# Design review: a nanobody against a Protofrankia carrier domain-containing protein

The target was a carrier domain-containing protein from Protofrankia.

Target sequence, possibly a single domain of the protein: MTKNLEITVDREELRGLVADAIERPPAEVVDDADFISELDLDSLMMLEIVVRLEKRYRIKVKDEEFAGITSLNGVYDLVTAKLGGT

Starting nanobody, numbered sequentially along the chain: QVQLQESGGGLVMTGGSLRLSCAVSGRTSDVNIMAWFRQAPGKEREFVSGMRLEDGSTYSADSVKDRFTISRDKTKNTVYLQMNSLKPEDTAVYYCAASERDLFDHVEHEILYDYWGQGTQVTVSS

A model of the two together, with the target as the first chain:
Amino acid sequence: MTKNLEITVDREELRGLVADAIERPPAEVVDDADFISELDLDSLMMLEIVVRLEKRYRIKVKDEEFAGITSLNGVYDLVTAKLGGT
Amino acid sequence: QVQLQESGGGLVMTGGSLRLSCAVSGRTSDVNIMAWFRQAPGKEREFVSGMRLEDGSTYSADSVKDRFTISRDKTKNTVYLQMNSLKPEDTAVYYCAASERDLFDHVEHEILYDYWGQGTQVTVSS
Repeated sequence: MTKNLEITVDREELRGLVADAIERPPAEVVDDADFISELDLDSLMMLEIVVRLEKRYRIKVKDEEFAGITSLNGVYDLVTAKLGGT
Repeated sequence: QVQLQESGGGLVMTGGSLRLSCAVSGRTSDVNIMAWFRQAPGKEREFVSGMRLEDGSTYSADSVKDRFTISRDKTKNTVYLQMNSLKPEDTAVYYCAASERDLFDHVEHEILYDYWGQGTQVTVSS
């Protein structure tokens, strides 16, 4: 069985990436803050986040996976899963 | 992985017509949306017209919607831009773009597009 590289996601780097994509201060991107209801994120901002994640982590995010990205916690879980298994 | 090549540009008089072509090669079955953008000297690149390949739905910028028509020939993997009633303000480099995403609500936004051609010059003279 081939050993996989163990990869961890830096939550503060991720917060900065998300904050920059939506043009908000990192302090507003609280871990469980709902992107839509609390940060007024729209679908274009969601695409911006996804494209930046794909470039930074060299991952591919499918369109059906967008629904699970509703907070910083959701982004963290998605990126962690992509790096750990795919 | 997908390659795009524009052709058909050139010099045309005001009121004239041109048809641009975009040949698509490589993993063409992965492409869901195709569009044309243009960039005039000193200006930002702007959306012109786009098509959702699955159902043939189209959307065009207001400035061109009555004069430009996007279409495709599925058998040749080619998308076209028919440009009629050309005006000097249509002078620009025209780019073909393609997306693997099926997010047609964002057809006019550059962030949607994964692949871009090299561009073809269209010059409309008085």

Every structure and binding effect described here was predicted by computer, not measured.

## 1. Position 106

Mutating histidine 106 to tryptophan, in the nanobody's CDR3 loop, was predicted to diminish binding. The histidine had hydrogen-bonded to target Ser43 and rested against Leu44 and Leu47. The mutant could not be placed reliably, perhaps because of the larger ring, and the starting design remained the incumbent.

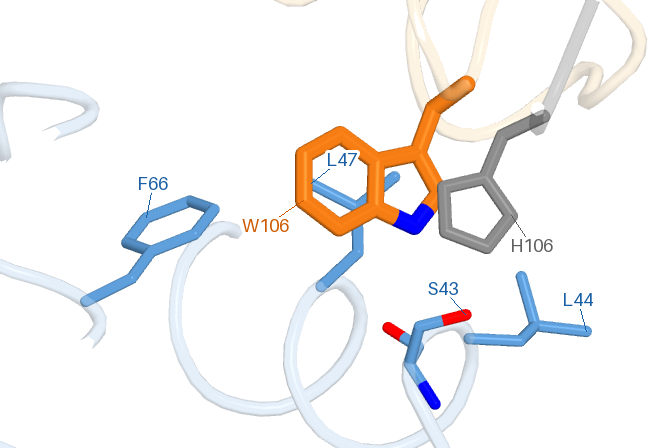
Histidine 106 (gray) to tryptophan (orange), with target Ser43, Leu44, Leu47 and Phe66 in blue. These views use one predicted model apiece and draw its polar contacts as dashes; a bond that most other predictions lack is treated as absent in the text.

## 2. Position 114

Aspartate 114 to glutamate, also in CDR3, was predicted to be harmless. The longer side chain turned a glancing contact with target Lys60 into a salt bridge. Losses elsewhere may have offset this, as binder Arg101 gave up its bonds to target Val61 and Asp63. The mutation was not kept.

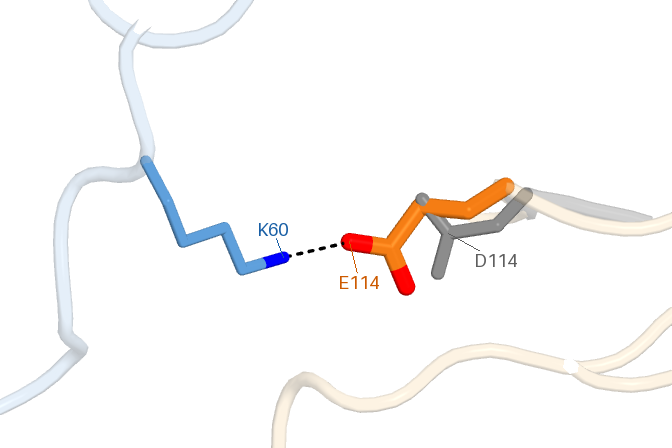
Aspartate 114 to glutamate, with target Lys60.

## 3. Position 100

Changing CDR3 glutamate 100 to glutamine left predicted binding about the same, and the incumbent stood. Both residues only grazed target Lys60, suggesting that the charge contributed little.

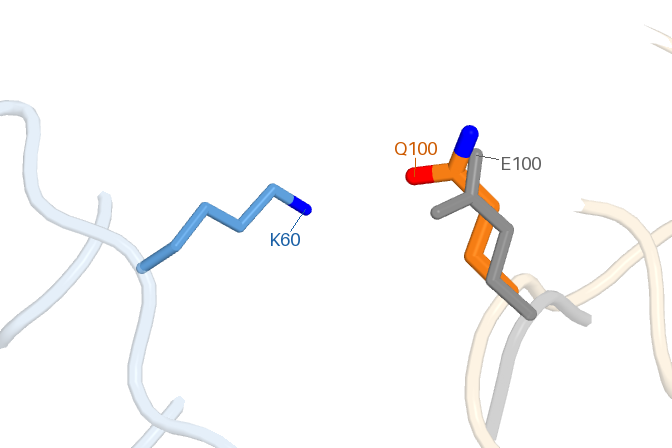
Glutamate 100 to glutamine, with target Lys60.

## 4. Position 112

The CDR3 mutant carrying leucine 112 to isoleucine was expected to be a weaker binder and was dropped. Leucine had only brushed target Leu47, and the mutant had no dependable pose, so the contacts did not explain the loss.

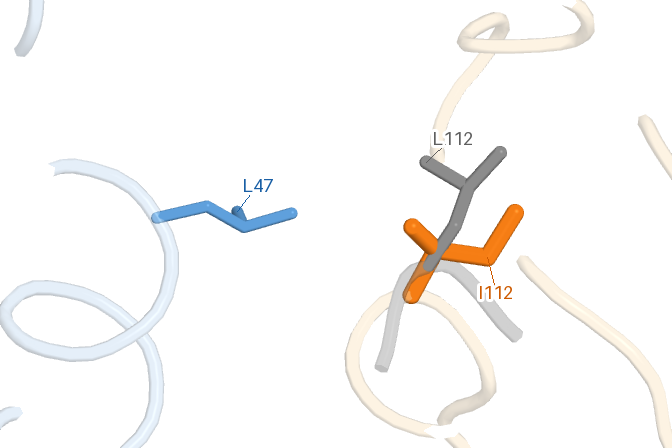
Leucine 112 to isoleucine, with target Leu47.

## 5. Position 111

With isoleucine 111 mutated to phenylalanine, the nanobody was far less likely to bind, by the model. This CDR3 isoleucine had lain against the target's helical Leu47 and Val51. No convincing complex emerged, possibly because a rigid aromatic ring did not fit there, and isoleucine stayed.

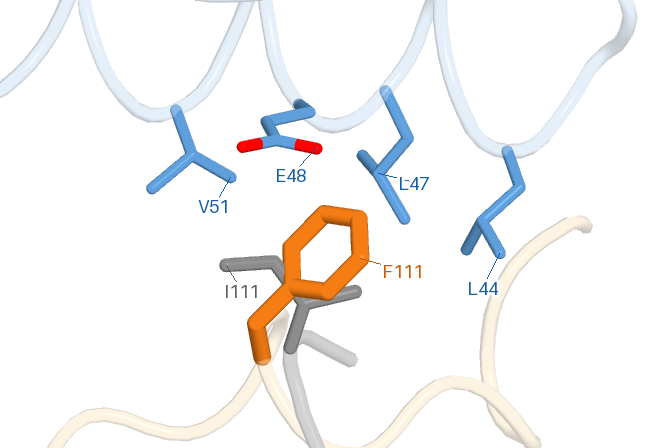
Isoleucine 111 to phenylalanine, with target Leu44, Leu47, Glu48 and Val51.

## 6. Position 103

Leucine 103 to lysine, in CDR3, was predicted to be harmful and was set aside. Lysine still touched target Asp63 and added a backbone hydrogen bond to it, but lost leucine's contact with Phe66. Binder Asp102 also came close to the like-charged target Asp63. Lost hydrophobic packing and new repulsion may both have contributed.

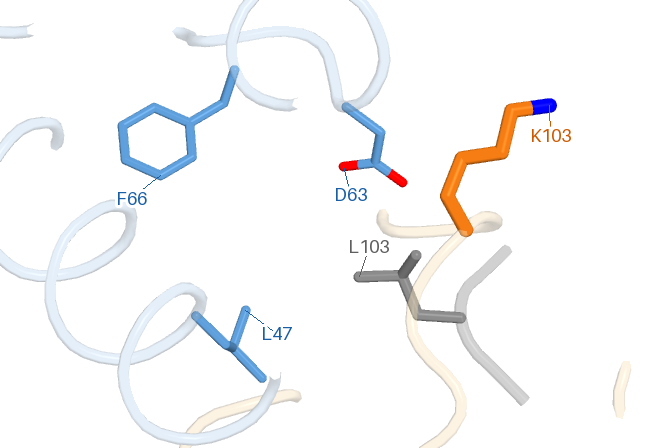
Leucine 103 to lysine, with target Leu47, Asp63 and Phe66.

## 7. Positions 100 and 109

Together, glutamate 100 to tyrosine and histidine 109 to tryptophan were predicted to diminish binding, and neither was kept. In the incumbent's CDR3, the glutamate had skimmed target Lys60 and the histidine had leaned on target Leu44. The mutant's placement was uncertain, and either bulky ring could have been responsible.

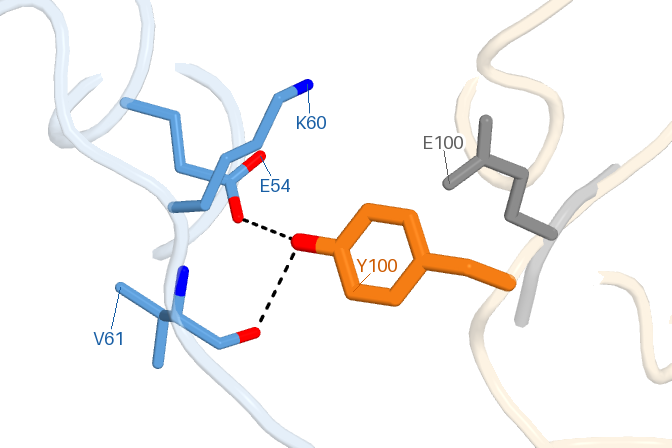
Glutamate 100 to tyrosine, with target Glu54, Lys60 and Val61.

## 8. Position 111

By the model, isoleucine 111 to threonine left the nanobody about as likely to bind. Threonine, also beta-branched, preserved the contacts with target Leu47 and Val51 and added a hydrogen bond to Glu48. That bond may have compensated for the smaller hydrophobic surface. The incumbent was retained.

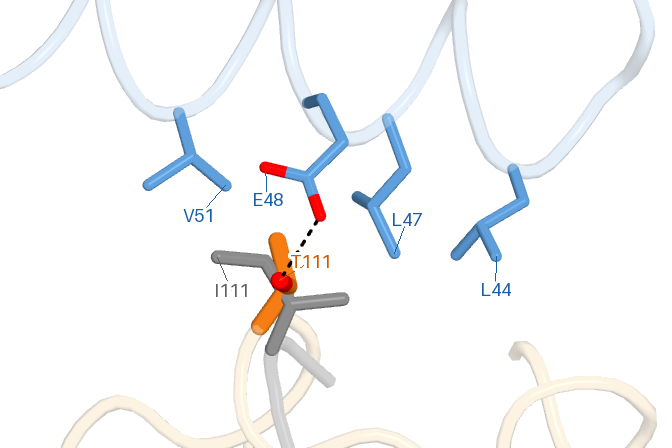
Isoleucine 111 to threonine, with target Leu44, Leu47, Glu48 and Val51.

## 9. Position 101

Arginine 101 to tyrosine, in CDR3, was predicted to boost binding. Arginine had touched target Leu47, formed salt bridges with Glu54 and Asp63 and hydrogen-bonded to the Val61 backbone, but sat near the positive Lys60. Tyrosine instead lay against target Val51 and Glu54.

The pose also shifted. Binder Glu100 and Phe104 gained backbone hydrogen bonds to target Lys60 and Asp63, respectively, while binder Asp102 and His106 lost their hydrogen bonds. The benefit may have come from this rearrangement or from relief of charge repulsion. This mutant became the incumbent.

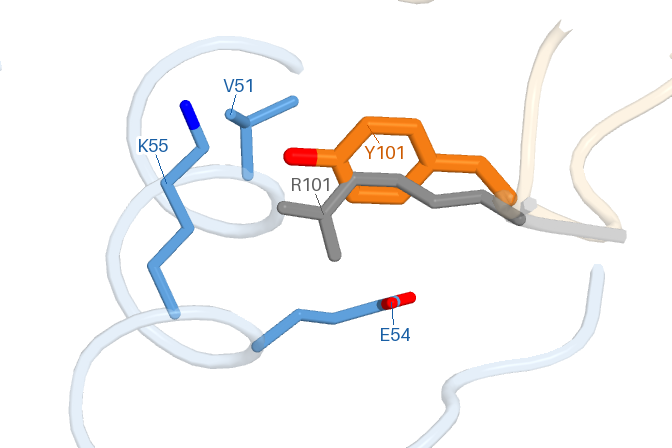
Arginine 101 to tyrosine, with the old binder laid onto the new pose and target Val51, Glu54 and Lys55 shown.

## 10. Positions 105 and 112

A much weaker binder was expected from combining aspartate 105 to leucine with leucine 112 to arginine, both in CDR3. The aspartate had contacted target Asp63, and the original leucine now rested on target Leu47. The mutant had no trustworthy pose and was discarded. A charge beside Leu47 was one plausible cause, though this pair alone could not show it.

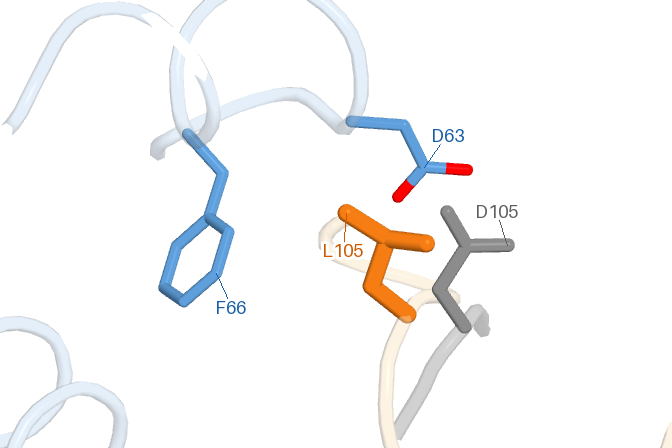
Aspartate 105 to leucine, with target Asp63 and Phe66.

## 11. Position 105

On its own, aspartate 105 to leucine was predicted to be harmless. Leucine kept the backbone hydrogen bond and packing with target Asp63, and removing the like charge brought no evident gain, so it was not adopted. This pointed to binder Arg112 as the main liability in the previous mutant.

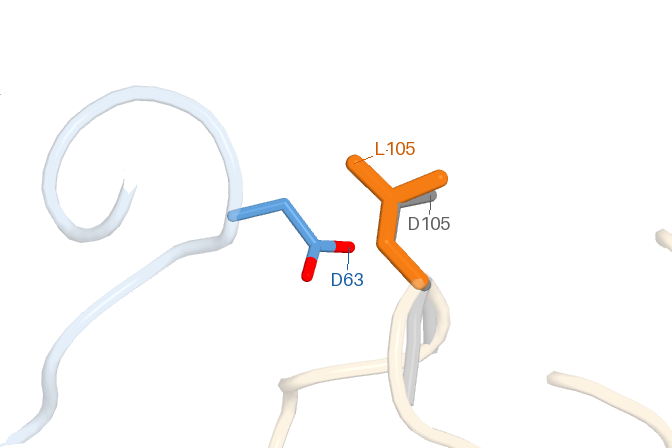
Aspartate 105 to leucine, with target Asp63.

## 12. Positions 104 and 105

Phenylalanine 104 to asparagine with aspartate 105 to tyrosine was predicted to diminish binding sharply. Both original CDR3 residues had made backbone hydrogen bonds to target Asp63. The mutant could not be positioned with confidence and was dropped. The pair may have disturbed the loop shape supporting those bonds.

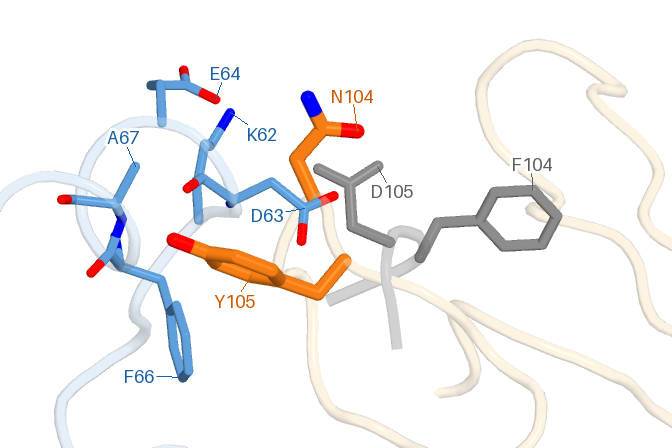
Phenylalanine 104 to asparagine and aspartate 105 to tyrosine, laid onto the incumbent's pose, with target Lys62, Asp63, Glu64 and Phe66.

## 13. Position 103

Leucine 103 to methionine made the nanobody far less likely to bind, by the model. Leucine had nestled against target Lys62 and Phe66, whereas the mutant found no reliable arrangement. Since methionine is also hydrophobic, leucine's branched shape probably mattered. Leucine was kept.

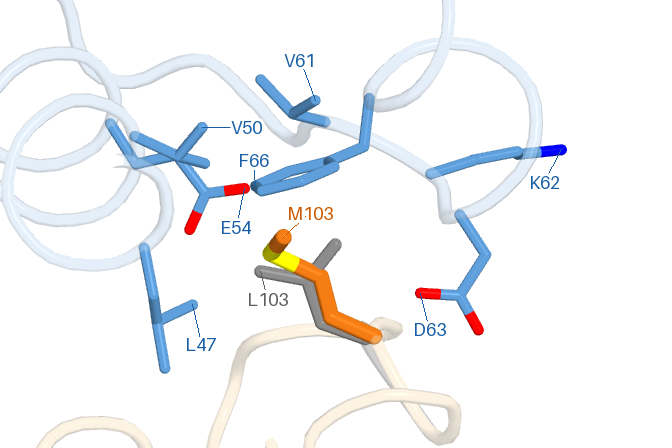
Leucine 103 to methionine, with target residues including Leu47, Val61, Lys62 and Phe66.

## 14. Positions 103 and 106

Pairing leucine 103 to histidine with histidine 106 to tyrosine was predicted to be harmful. Both new rings touched target Leu47 and Phe66, and binder His103 hydrogen-bonded to target Glu54 and Asp63. However, binder Phe104 and Asp105 lost their backbone hydrogen bonds to Asp63, which may have outweighed the gains. The incumbent stood.

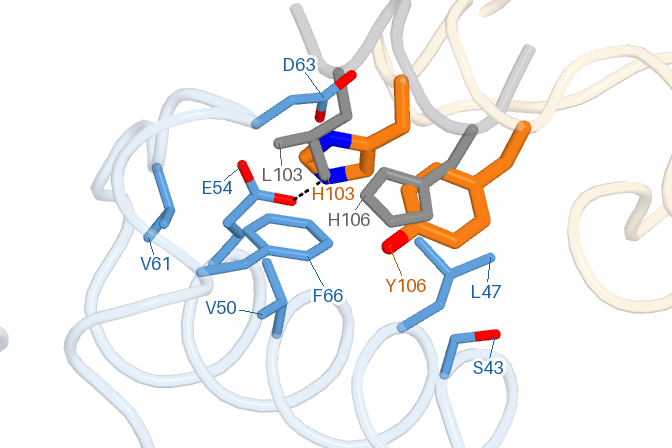
Leucine 103 to histidine and histidine 106 to tyrosine, with target residues including Leu47, Glu54, Asp63 and Phe66.

## 15. Positions 105 and 111

The mutant with aspartate 105 to serine and isoleucine 111 to valine was expected to be a far weaker binder and was rejected. Serine added a hydrogen bond to target Asp63, but valine reached only target Leu47, losing Glu48 and Val51. Binder Glu100 also lost its backbone bond to target Lys60. Reduced helix coverage was a plausible cause, although neither mutation was tested alone.

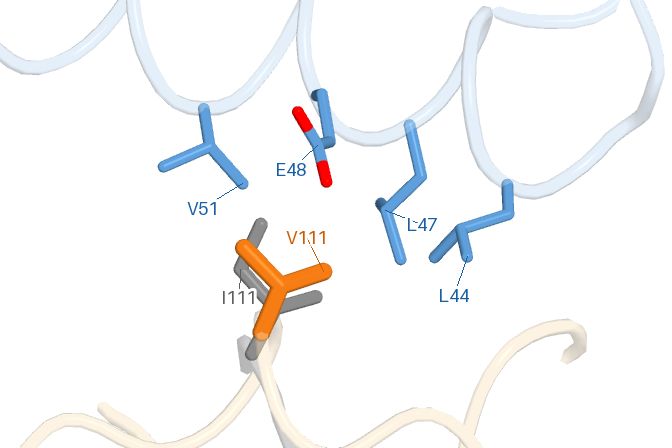
Isoleucine 111 to valine, with target Leu44, Leu47, Glu48 and Val51.

## 16. Positions 101 and 105

Reverting tyrosine 101 to arginine, alongside aspartate 105 to leucine, left predicted binding essentially unchanged. Arginine now occupied tyrosine's place on target Val51 and Glu54, forming a salt bridge with the latter, while leucine maintained the backbone bond to target Asp63. This suggested that placement at 101 mattered more than aromatic character. The incumbent, with Tyr101, was retained.

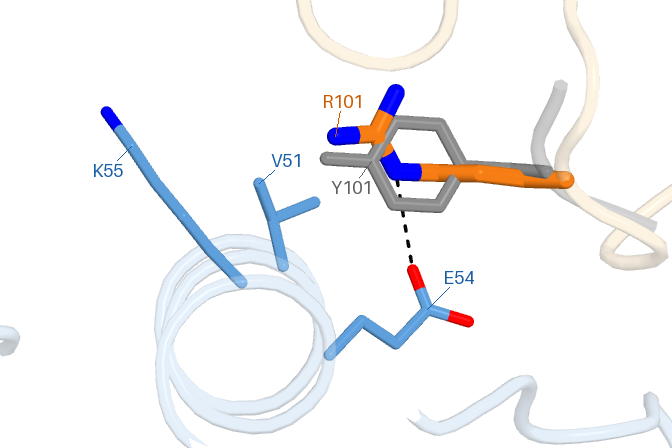
Tyrosine 101 to arginine, with target Val51, Glu54 and Lys55.

## 17. Positions 102 and 112

Aspartate 102 to arginine plus leucine 112 to threonine, both in CDR3, was predicted to be very harmful. The aspartate had lightly touched target Val61, Lys62 and Asp63, and the leucine had covered target Leu47. No credible pose resulted, and the pair was dropped. Repulsion from Lys62 or lost hydrophobic contact could have been responsible.

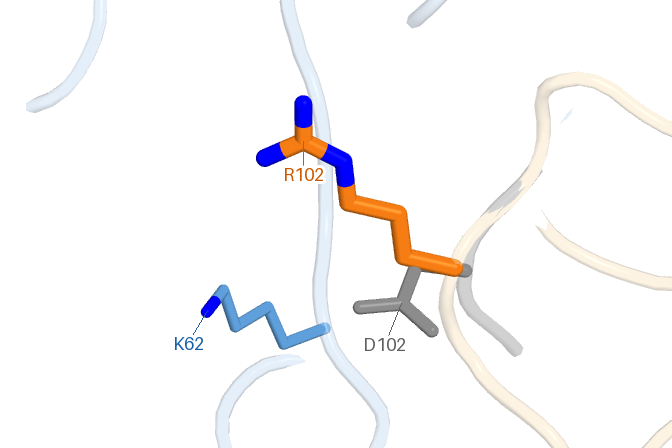
Aspartate 102 to arginine, laid onto the incumbent's pose, with target Lys62.

## 18. Positions 102 and 106

Aspartate 102 to glutamate plus histidine 106 to asparagine was predicted to be very helpful. Glutamate still only skimmed the target loop from Val61 to Asp63, now reaching Lys60 too. Asparagine kept histidine's contact with target Leu47 but lost Phe66. These small changes did not explain so large a gain, and neither mutation could be credited alone. Both entered the new incumbent.

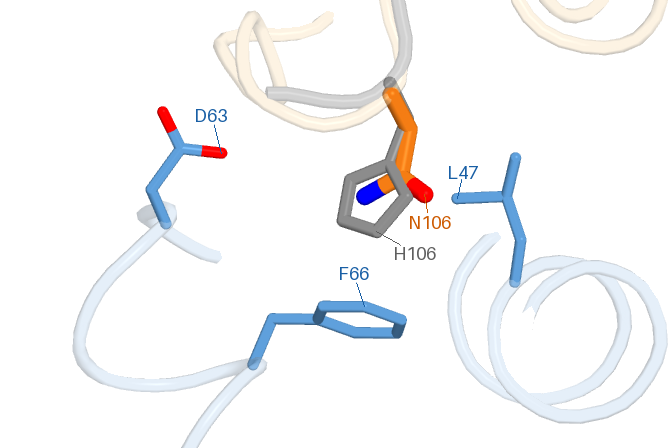
Histidine 106 to asparagine, with target Leu47, Asp63 and Phe66.

## 19. Position 112

In this background, leucine 112 to isoleucine was expected to give a much weaker binder and was not kept. Leucine had sat against target Leu47, and the mutant again lacked a reliable pose. Branching nearer the backbone may have been a poor fit for the loop.

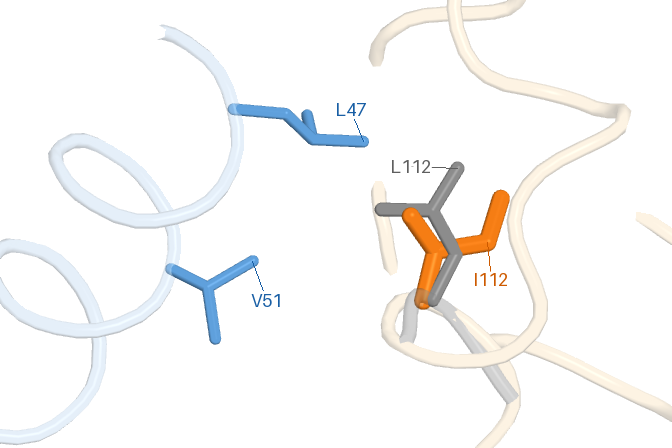
Leucine 112 to isoleucine, laid onto the incumbent's pose, with target Leu47 and Val51.

## The resulting design and what the target wants

The best design carried arginine 101 to tyrosine, aspartate 102 to glutamate and histidine 106 to asparagine. By the model, it was far more likely to bind than the starting nanobody, although confidence in its interface was only moderate.

Final sequence: QVQLQESGGGLVMTGGSLRLSCAVSGRTSDVNIMAWFRQAPGKEREFVSGMRLEDGSTYSADSVKDRFTISRDKTKNTVYLQMNSLKPEDTAVYYCAASEYELFDNVEHEILYDYWGQGTQVTVSS

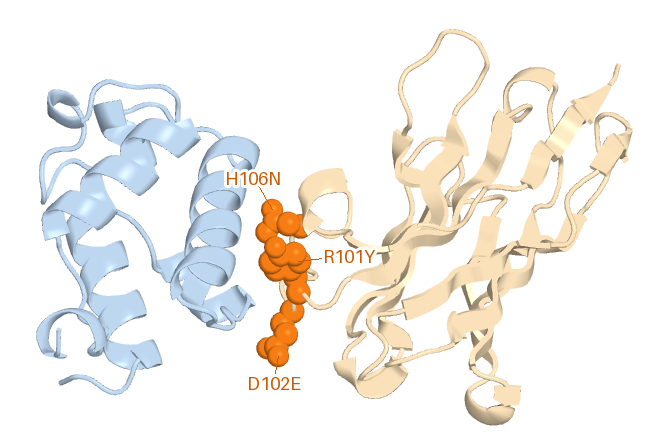
The final complex, with the target pale blue, the binder pale orange and the mutated side chains as orange spheres.

The predictions favored a CDR3 that covered the target's helical Leu47 and Val51 while making backbone hydrogen bonds from binder positions 100, 104 and 105 to target Lys60 and Asp63. On the binder, they preferred leucine at 103, against target Phe66, and at 112, against target Leu47. Position 111 suited isoleucine or threonine, and 101 suited tyrosine or an arginine lying on target Val51 and Glu54. Glu102 and Asn106 were favored as a pair, while 105 accepted aspartate or leucine.

The predictions argued against large aromatics at 106 and 111, lysine at 103, and new side-chain hydrogen bonds gained at the expense of backbone ones. Even conservative replacements of binder Leu103 and Leu112 were predicted to be harmful, suggesting that these positions needed the right shape as well as hydrophobicity.